# Editing a nanobody against a Labrys DUF3253 protein

A glutamate on a target helix meets the starting nanobody's CDR1 loop through both its side chain and its backbone, while CDR3 lies along the target's C-terminal tail. The target is a DUF3253 domain-containing protein from Labrys. All structures and outcomes here come from computational prediction, and none is measured.

Target sequence: MVDKDILEQTALRLITALPVGKTLAPADIAQEIAGKASDQWGPLMQPLRRVAVRLAKEGRLVIYRKGQPADPDDFKGVYRLGPVRMD

Starting nanobody: EVQLQASGGGFVQPGGSLRLSCAASGSISRFFAMGWFRQAPGKEREFVSAIQTDDGGKSYYADSVKGRFTISRDNSKNTVYLQMNSLRAEDTATYYCAPPLGSIRSTKSPYWGQGTQVTVSS

Predicted complex (target, then binder):
Amino acid sequence: MVDKDILEQTALRLITALPVGKTLAPADIAQEIAGKASDQWGPLMQPLRRVAVRLAKEGRLVIYRKGQPADPDDFKGVYRLGPVRMD
Amino acid sequence: EVQLQASGGGFVQPGGSLRLSCAASGSISRFFAMGWFRQAPGKEREFVSAIQTDDGGKSYYADSVKGRFTISRDNSKNTVYLQMNSLRAEDTATYYCAPPLGSIRSTKSPYWGQGTQVTVSS
């Protein structure tokens, strides 16, 4: 069982380290915490989604669907995460 | 859930000053930034100002208010302020505070509270 704070800290650390204009997959965050075995990182995906939604609503990251910012209260399917835009 | 309440609006003559306050029911440091927005009747909500909540965080202003308005915050009181000087008739609007979504200058937010009316009239 992984603490929500570790999910949050890892997500924000990896997003901050992204090259300009890049996004990352949620599985990258889960794998950073739990390693590459899918039975180890897979269970983190649902709680990570909830953390990502909260962080997006706090303005601390952006959820992307198909290359476009998504409404954190109304999205489904494959998503990516990126940094807050400063423009 | 955070509750946001803007206050400090009123009726003022052109050239006058007002100071708005935004009280949050919880810690504002959880948000990357807090913003001030305004909406006049029949117009879309527009960005006024934003401030990053971390130490050393920057402040941002719409061109129309730059040099006249100053945003500030006190994280220990969970409060954001907008000092408005040299007020003009076109500043008349309902003013709202909210954390911007997705971009520092975004006019979207998941958390909107009551606004406070600012009326600038001779």

Numbering is sequential along each chain and follows no antibody scheme. Each mutant is built on and compared with the baseline, the best design so far.

## 1. F31N

Binder F31, in CDR1, rests against the target's helix glutamate, E58. With asparagine here, the mutant is predicted to bind far worse. No reliable pose emerges, which suggests that a small polar amide cannot replace the ring's broad packing surface.

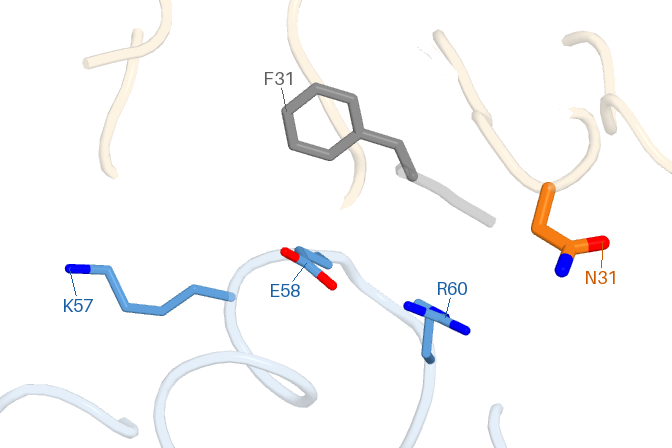
F31N overlaid on the baseline pose, with the old side chain gray, the new one orange, and target K57, E58 and R60 blue. Only one of the repeated predictions is pictured each time, with dashes for its possible hydrogen bonds; the text counts only contacts that most of the models share.

## 2. L101H

Binder L101, in CDR3, touches target P72. The histidine mutant is predicted to bind far worse and cannot be placed with confidence. Proline offers a nonpolar surface, for which the polar imidazole is probably a poor partner.

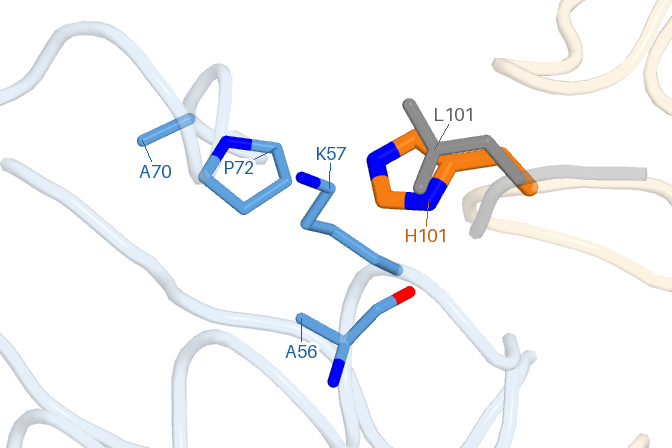
L101H with target A56, K57, A70 and P72.

## 3. S103D

Binder S103, in CDR3, lies against target R85. Aspartate makes predicted binding worse. D103 still touches R85 but forms no salt bridge, so it may bring extra bulk and a desolvation cost with little in return.

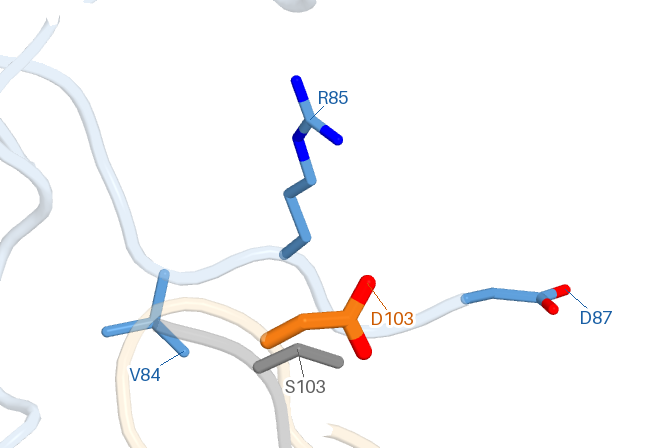
S103D with target V84, R85 and D87.

## 4. R105Y

Binder R105, in CDR3, contacts the target's last residue, D87. With tyrosine, the design is predicted to bind far worse, and its pose is uncertain. Losing a positive charge near this acidic chain end is a plausible cause.

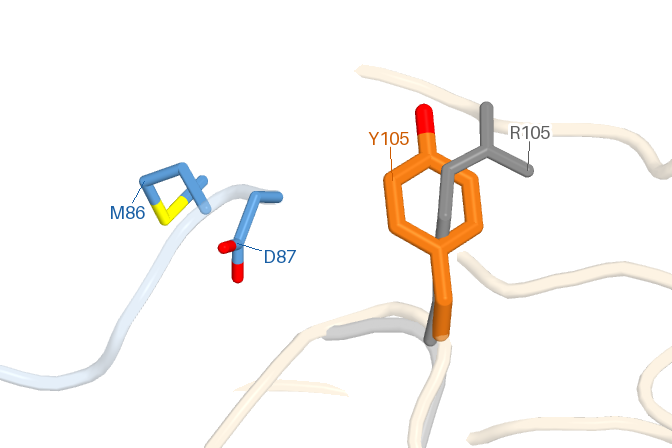
R105Y overlaid on the baseline pose, with target M86 and D87.

## 5. F32Y

Binder F32, in CDR1, sits against target R60, V84 and M86, and its backbone hydrogen-bonds to that of E58. The tyrosine mutant is predicted to bind worse. Y32 keeps these contacts, though binder Y111 loses touch with target K57. The added hydroxyl may be unwelcome on this largely nonpolar patch.

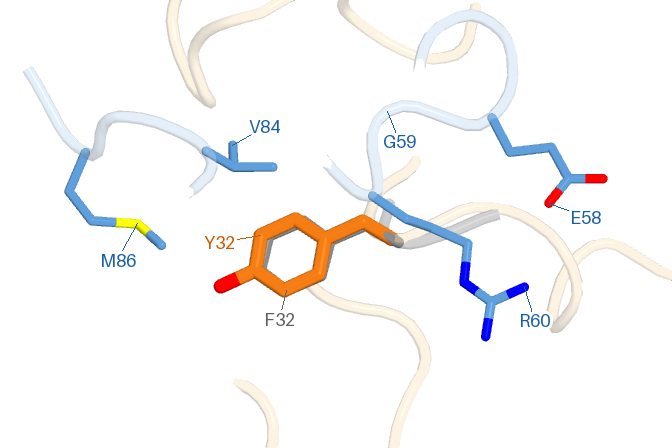
F32Y with target E58, R60, V84 and M86.

## 6. S103G

This edit removes the side chain of binder S103, which contacts target R85. The mutant is predicted to bind better and becomes the baseline. G103 only grazes target V84 and R85, and binder Y111 leaves target K57. The contacts do not explain the gain; perhaps glycine lets the loop settle more easily along the tail.

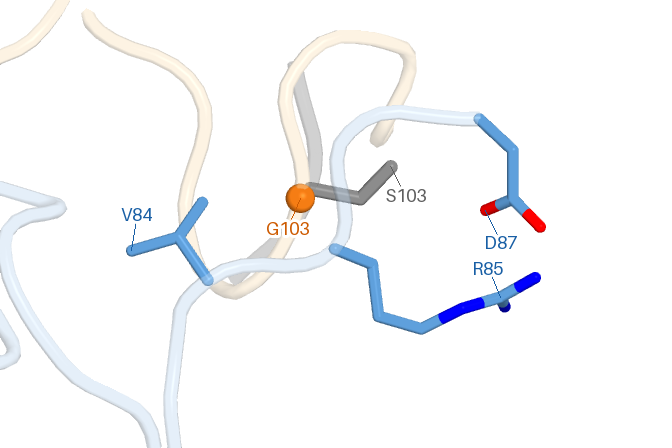
S103G with target V84, R85 and D87.

## 7. P110K

Binder P110, in CDR3, leans on target K57. With lysine, the design is predicted to bind better, and the edit is carried forward. K110 touches target K57 and P72 and forms salt bridges with D71 and D73. Binder L101 also reaches K57, while F32 loses its backbone bond to target E58. Charge pairing with the acidic loop likely outweighs that loss.

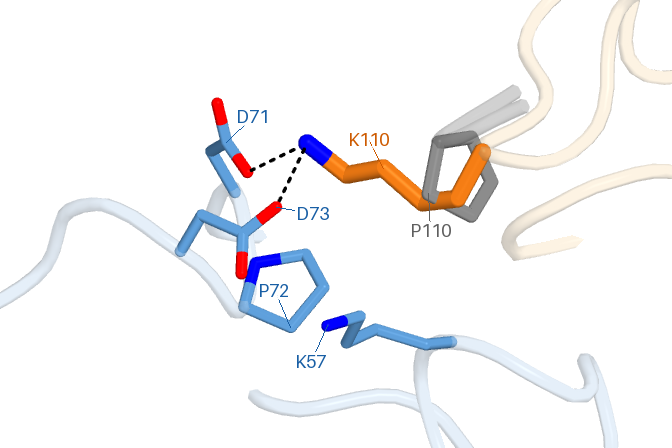
P110K with target K57, D71, P72 and D73.

## 8. L101W

Binder L101 now contacts target K57 and P72. The tryptophan mutant is predicted to bind better and takes over as the baseline. W101 spreads across target A70, D71 and P72. Binder F32 regains its backbone bond to target E58, while binder G102 loses its own to R85. Larger and more hydrophobic than imidazole, the indole probably covers this loop in a way histidine cannot.

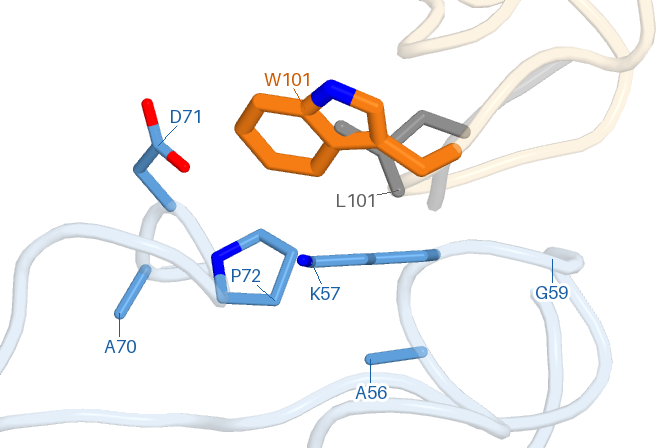
L101W with target K57, A70, D71 and P72.

## 9. P100Y

Binder P100, in CDR3, only brushes target G59. With tyrosine, predicted binding is far worse and no dependable pose is found. So slight a contact cannot explain this; the rigid proline may shape CDR3, or tyrosine may not fit.

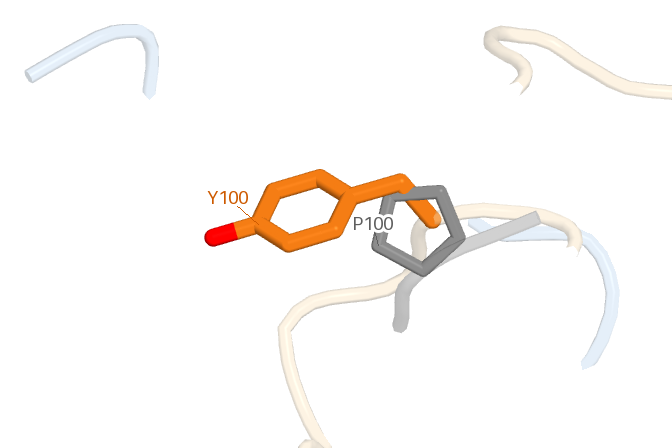
P100Y overlaid on the baseline pose, with no target residue near enough to draw.

## 10. R105E

Binder R105 now makes only glancing contact with target M86 and D87. The glutamate mutant is predicted to bind far worse, with no convincing placement. Repulsion from D87 is possible, and together with the tyrosine result this suggests that the positive charge matters even without close packing.

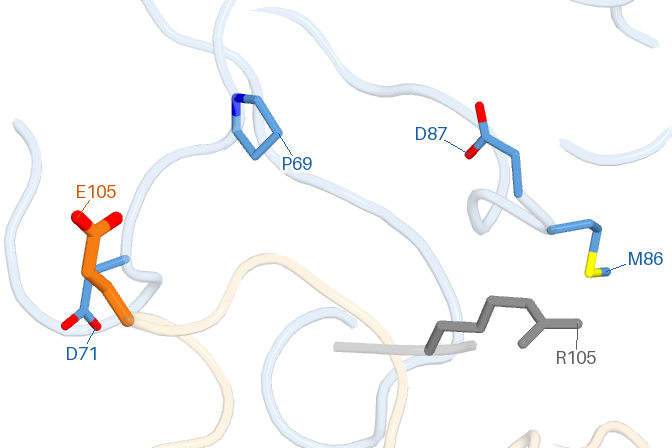
R105E overlaid on the baseline pose, with target P69, D71, M86 and D87.

## 11. F32L

Binder F32 still occupies the patch formed by target R60, V84 and M86. The leucine mutant is predicted to bind about as well, and the baseline keeps phenylalanine. L32 preserves the packing and the backbone bond to target E58, so a sizeable hydrophobic group seems sufficient, aromatic or not.

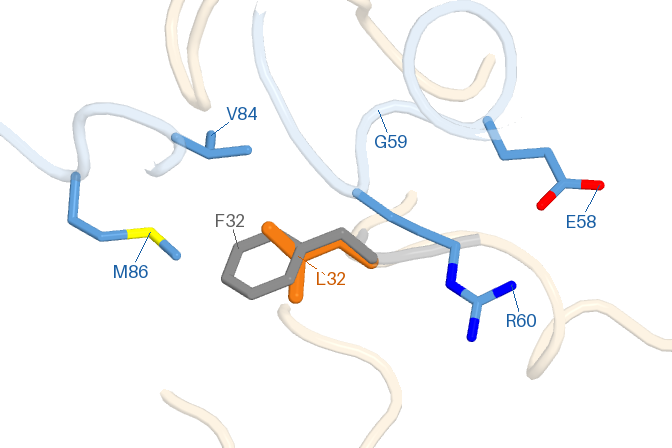
F32L with target E58, R60, V84 and M86.

## 12. Q52E

Binder Q52, in CDR2, lies just within reach of target M86. Glutamate gives a design predicted to bind far worse, with an unresolved pose. The shape hardly changes, so the likely cause is the new negative charge, close to nonpolar methionine and the target's acidic end.

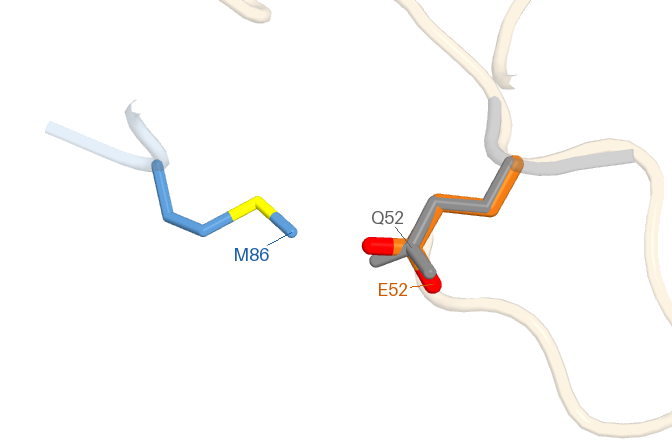
Q52E overlaid on the baseline pose, with target M86.

## 13. R30F

Binder R30, in CDR1, lies against target E58 and forms a salt bridge with it. With phenylalanine, the mutant is predicted to bind worse. F30 merely skims target E58 and R60, apparently too little to replace the charge pair.

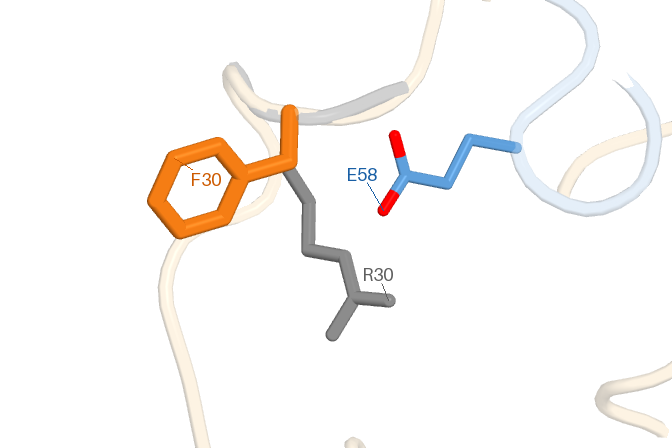
R30F with target E58.

## 14. I104V

Binder I104, in CDR3, touches target M86 and shares a backbone hydrogen bond with R85. Valine leaves predicted binding essentially unchanged, so isoleucine stays. V104 keeps both interactions, suggesting that the extra carbon contributes little.

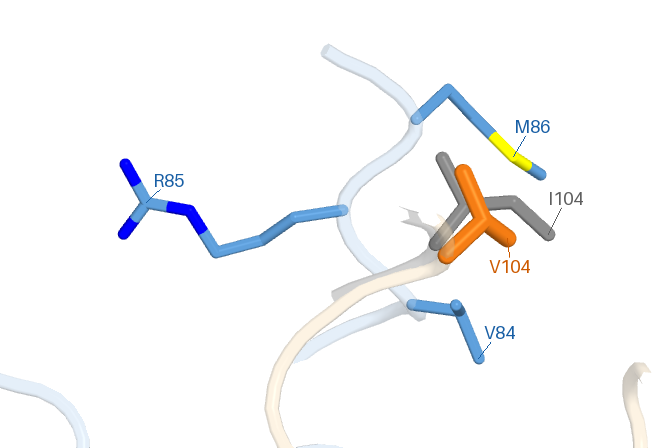
I104V with target V84, R85 and M86.

## 15. G103L

Binder G103 has only faint contact with target V84 and R85. The leucine mutant is predicted to bind far worse. Yet L103 rests on R85, and binder Y111 returns to target K57, so added contact need not help. As with serine and aspartate, a side chain here may hinder the loop's fit along the tail.

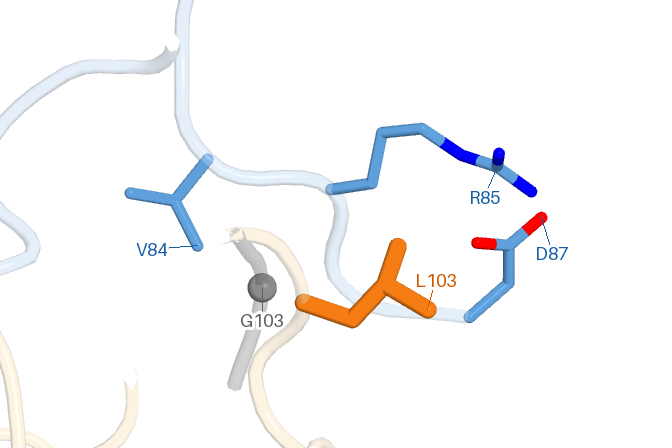
G103L with target V84, R85 and D87.

## 16. F32S

This edit replaces the ring of binder F32, which covers target R60, V84 and M86, with a small polar group. The mutant is predicted to bind worse. S32 keeps the E58 backbone bond and the R60 contact, and adds a hydrogen bond to the backbone of target G59. That probably fails to repay the lost hydrophobic contact with V84 and M86.

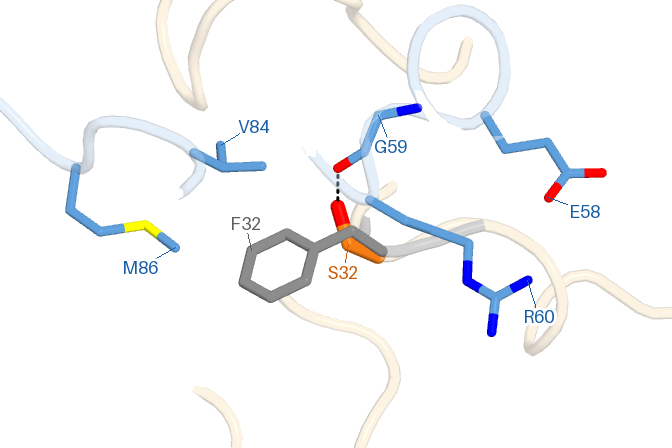
F32S with target E58, G59, R60, V84 and M86.

## The final design and what the target wants

The best design carries S103G/P110K/L101W. It is predicted to bind far better than the starting nanobody, and its interface is modelled with confidence.

Final sequence: EVQLQASGGGFVQPGGSLRLSCAASGSISRFFAMGWFRQAPGKEREFVSAIQTDDGGKSYYADSVKGRFTISRDNSKNTVYLQMNSLRAEDTATYYCAPPWGGIRSTKSKYWGQGTQVTVSS

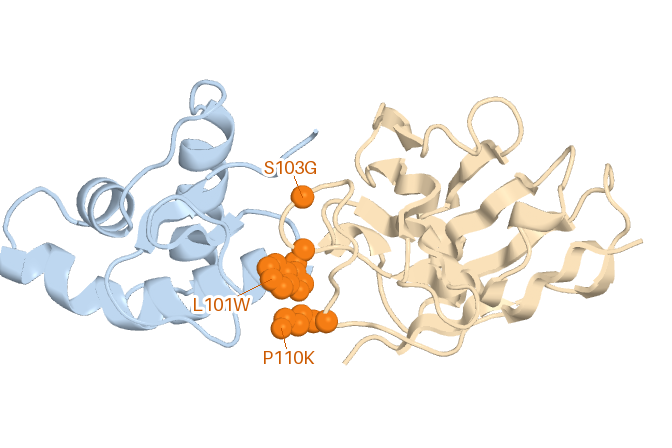
The final complex, with the target pale blue, the binder pale orange and the side chains changed by S103G/P110K/L101W as orange spheres.

In CDR1, the predictions favor arginine at binder position 30 to pair with target E58, and phenylalanine at 31 to lie against it. Position 32 suits phenylalanine or leucine, a hydrophobic group covering target R60, V84 and M86.

In CDR3, they favor tryptophan at 101 across target A70 to P72, and lysine at 110 to meet D71 and D73. Along the target's tail, they favor glycine at 103 and isoleucine or valine at 104, which touches M86 and bonds to the backbone of R85.

The predictions disfavor polar replacements at binder positions 31, 32 and 101, bulk at 103, and loss of the salt bridge at 30. They also favor keeping binder Q52, P100 and R105, and avoiding acidic side chains near the tail. These residues make little direct contact, yet every replacement tried for them is predicted to bind far worse.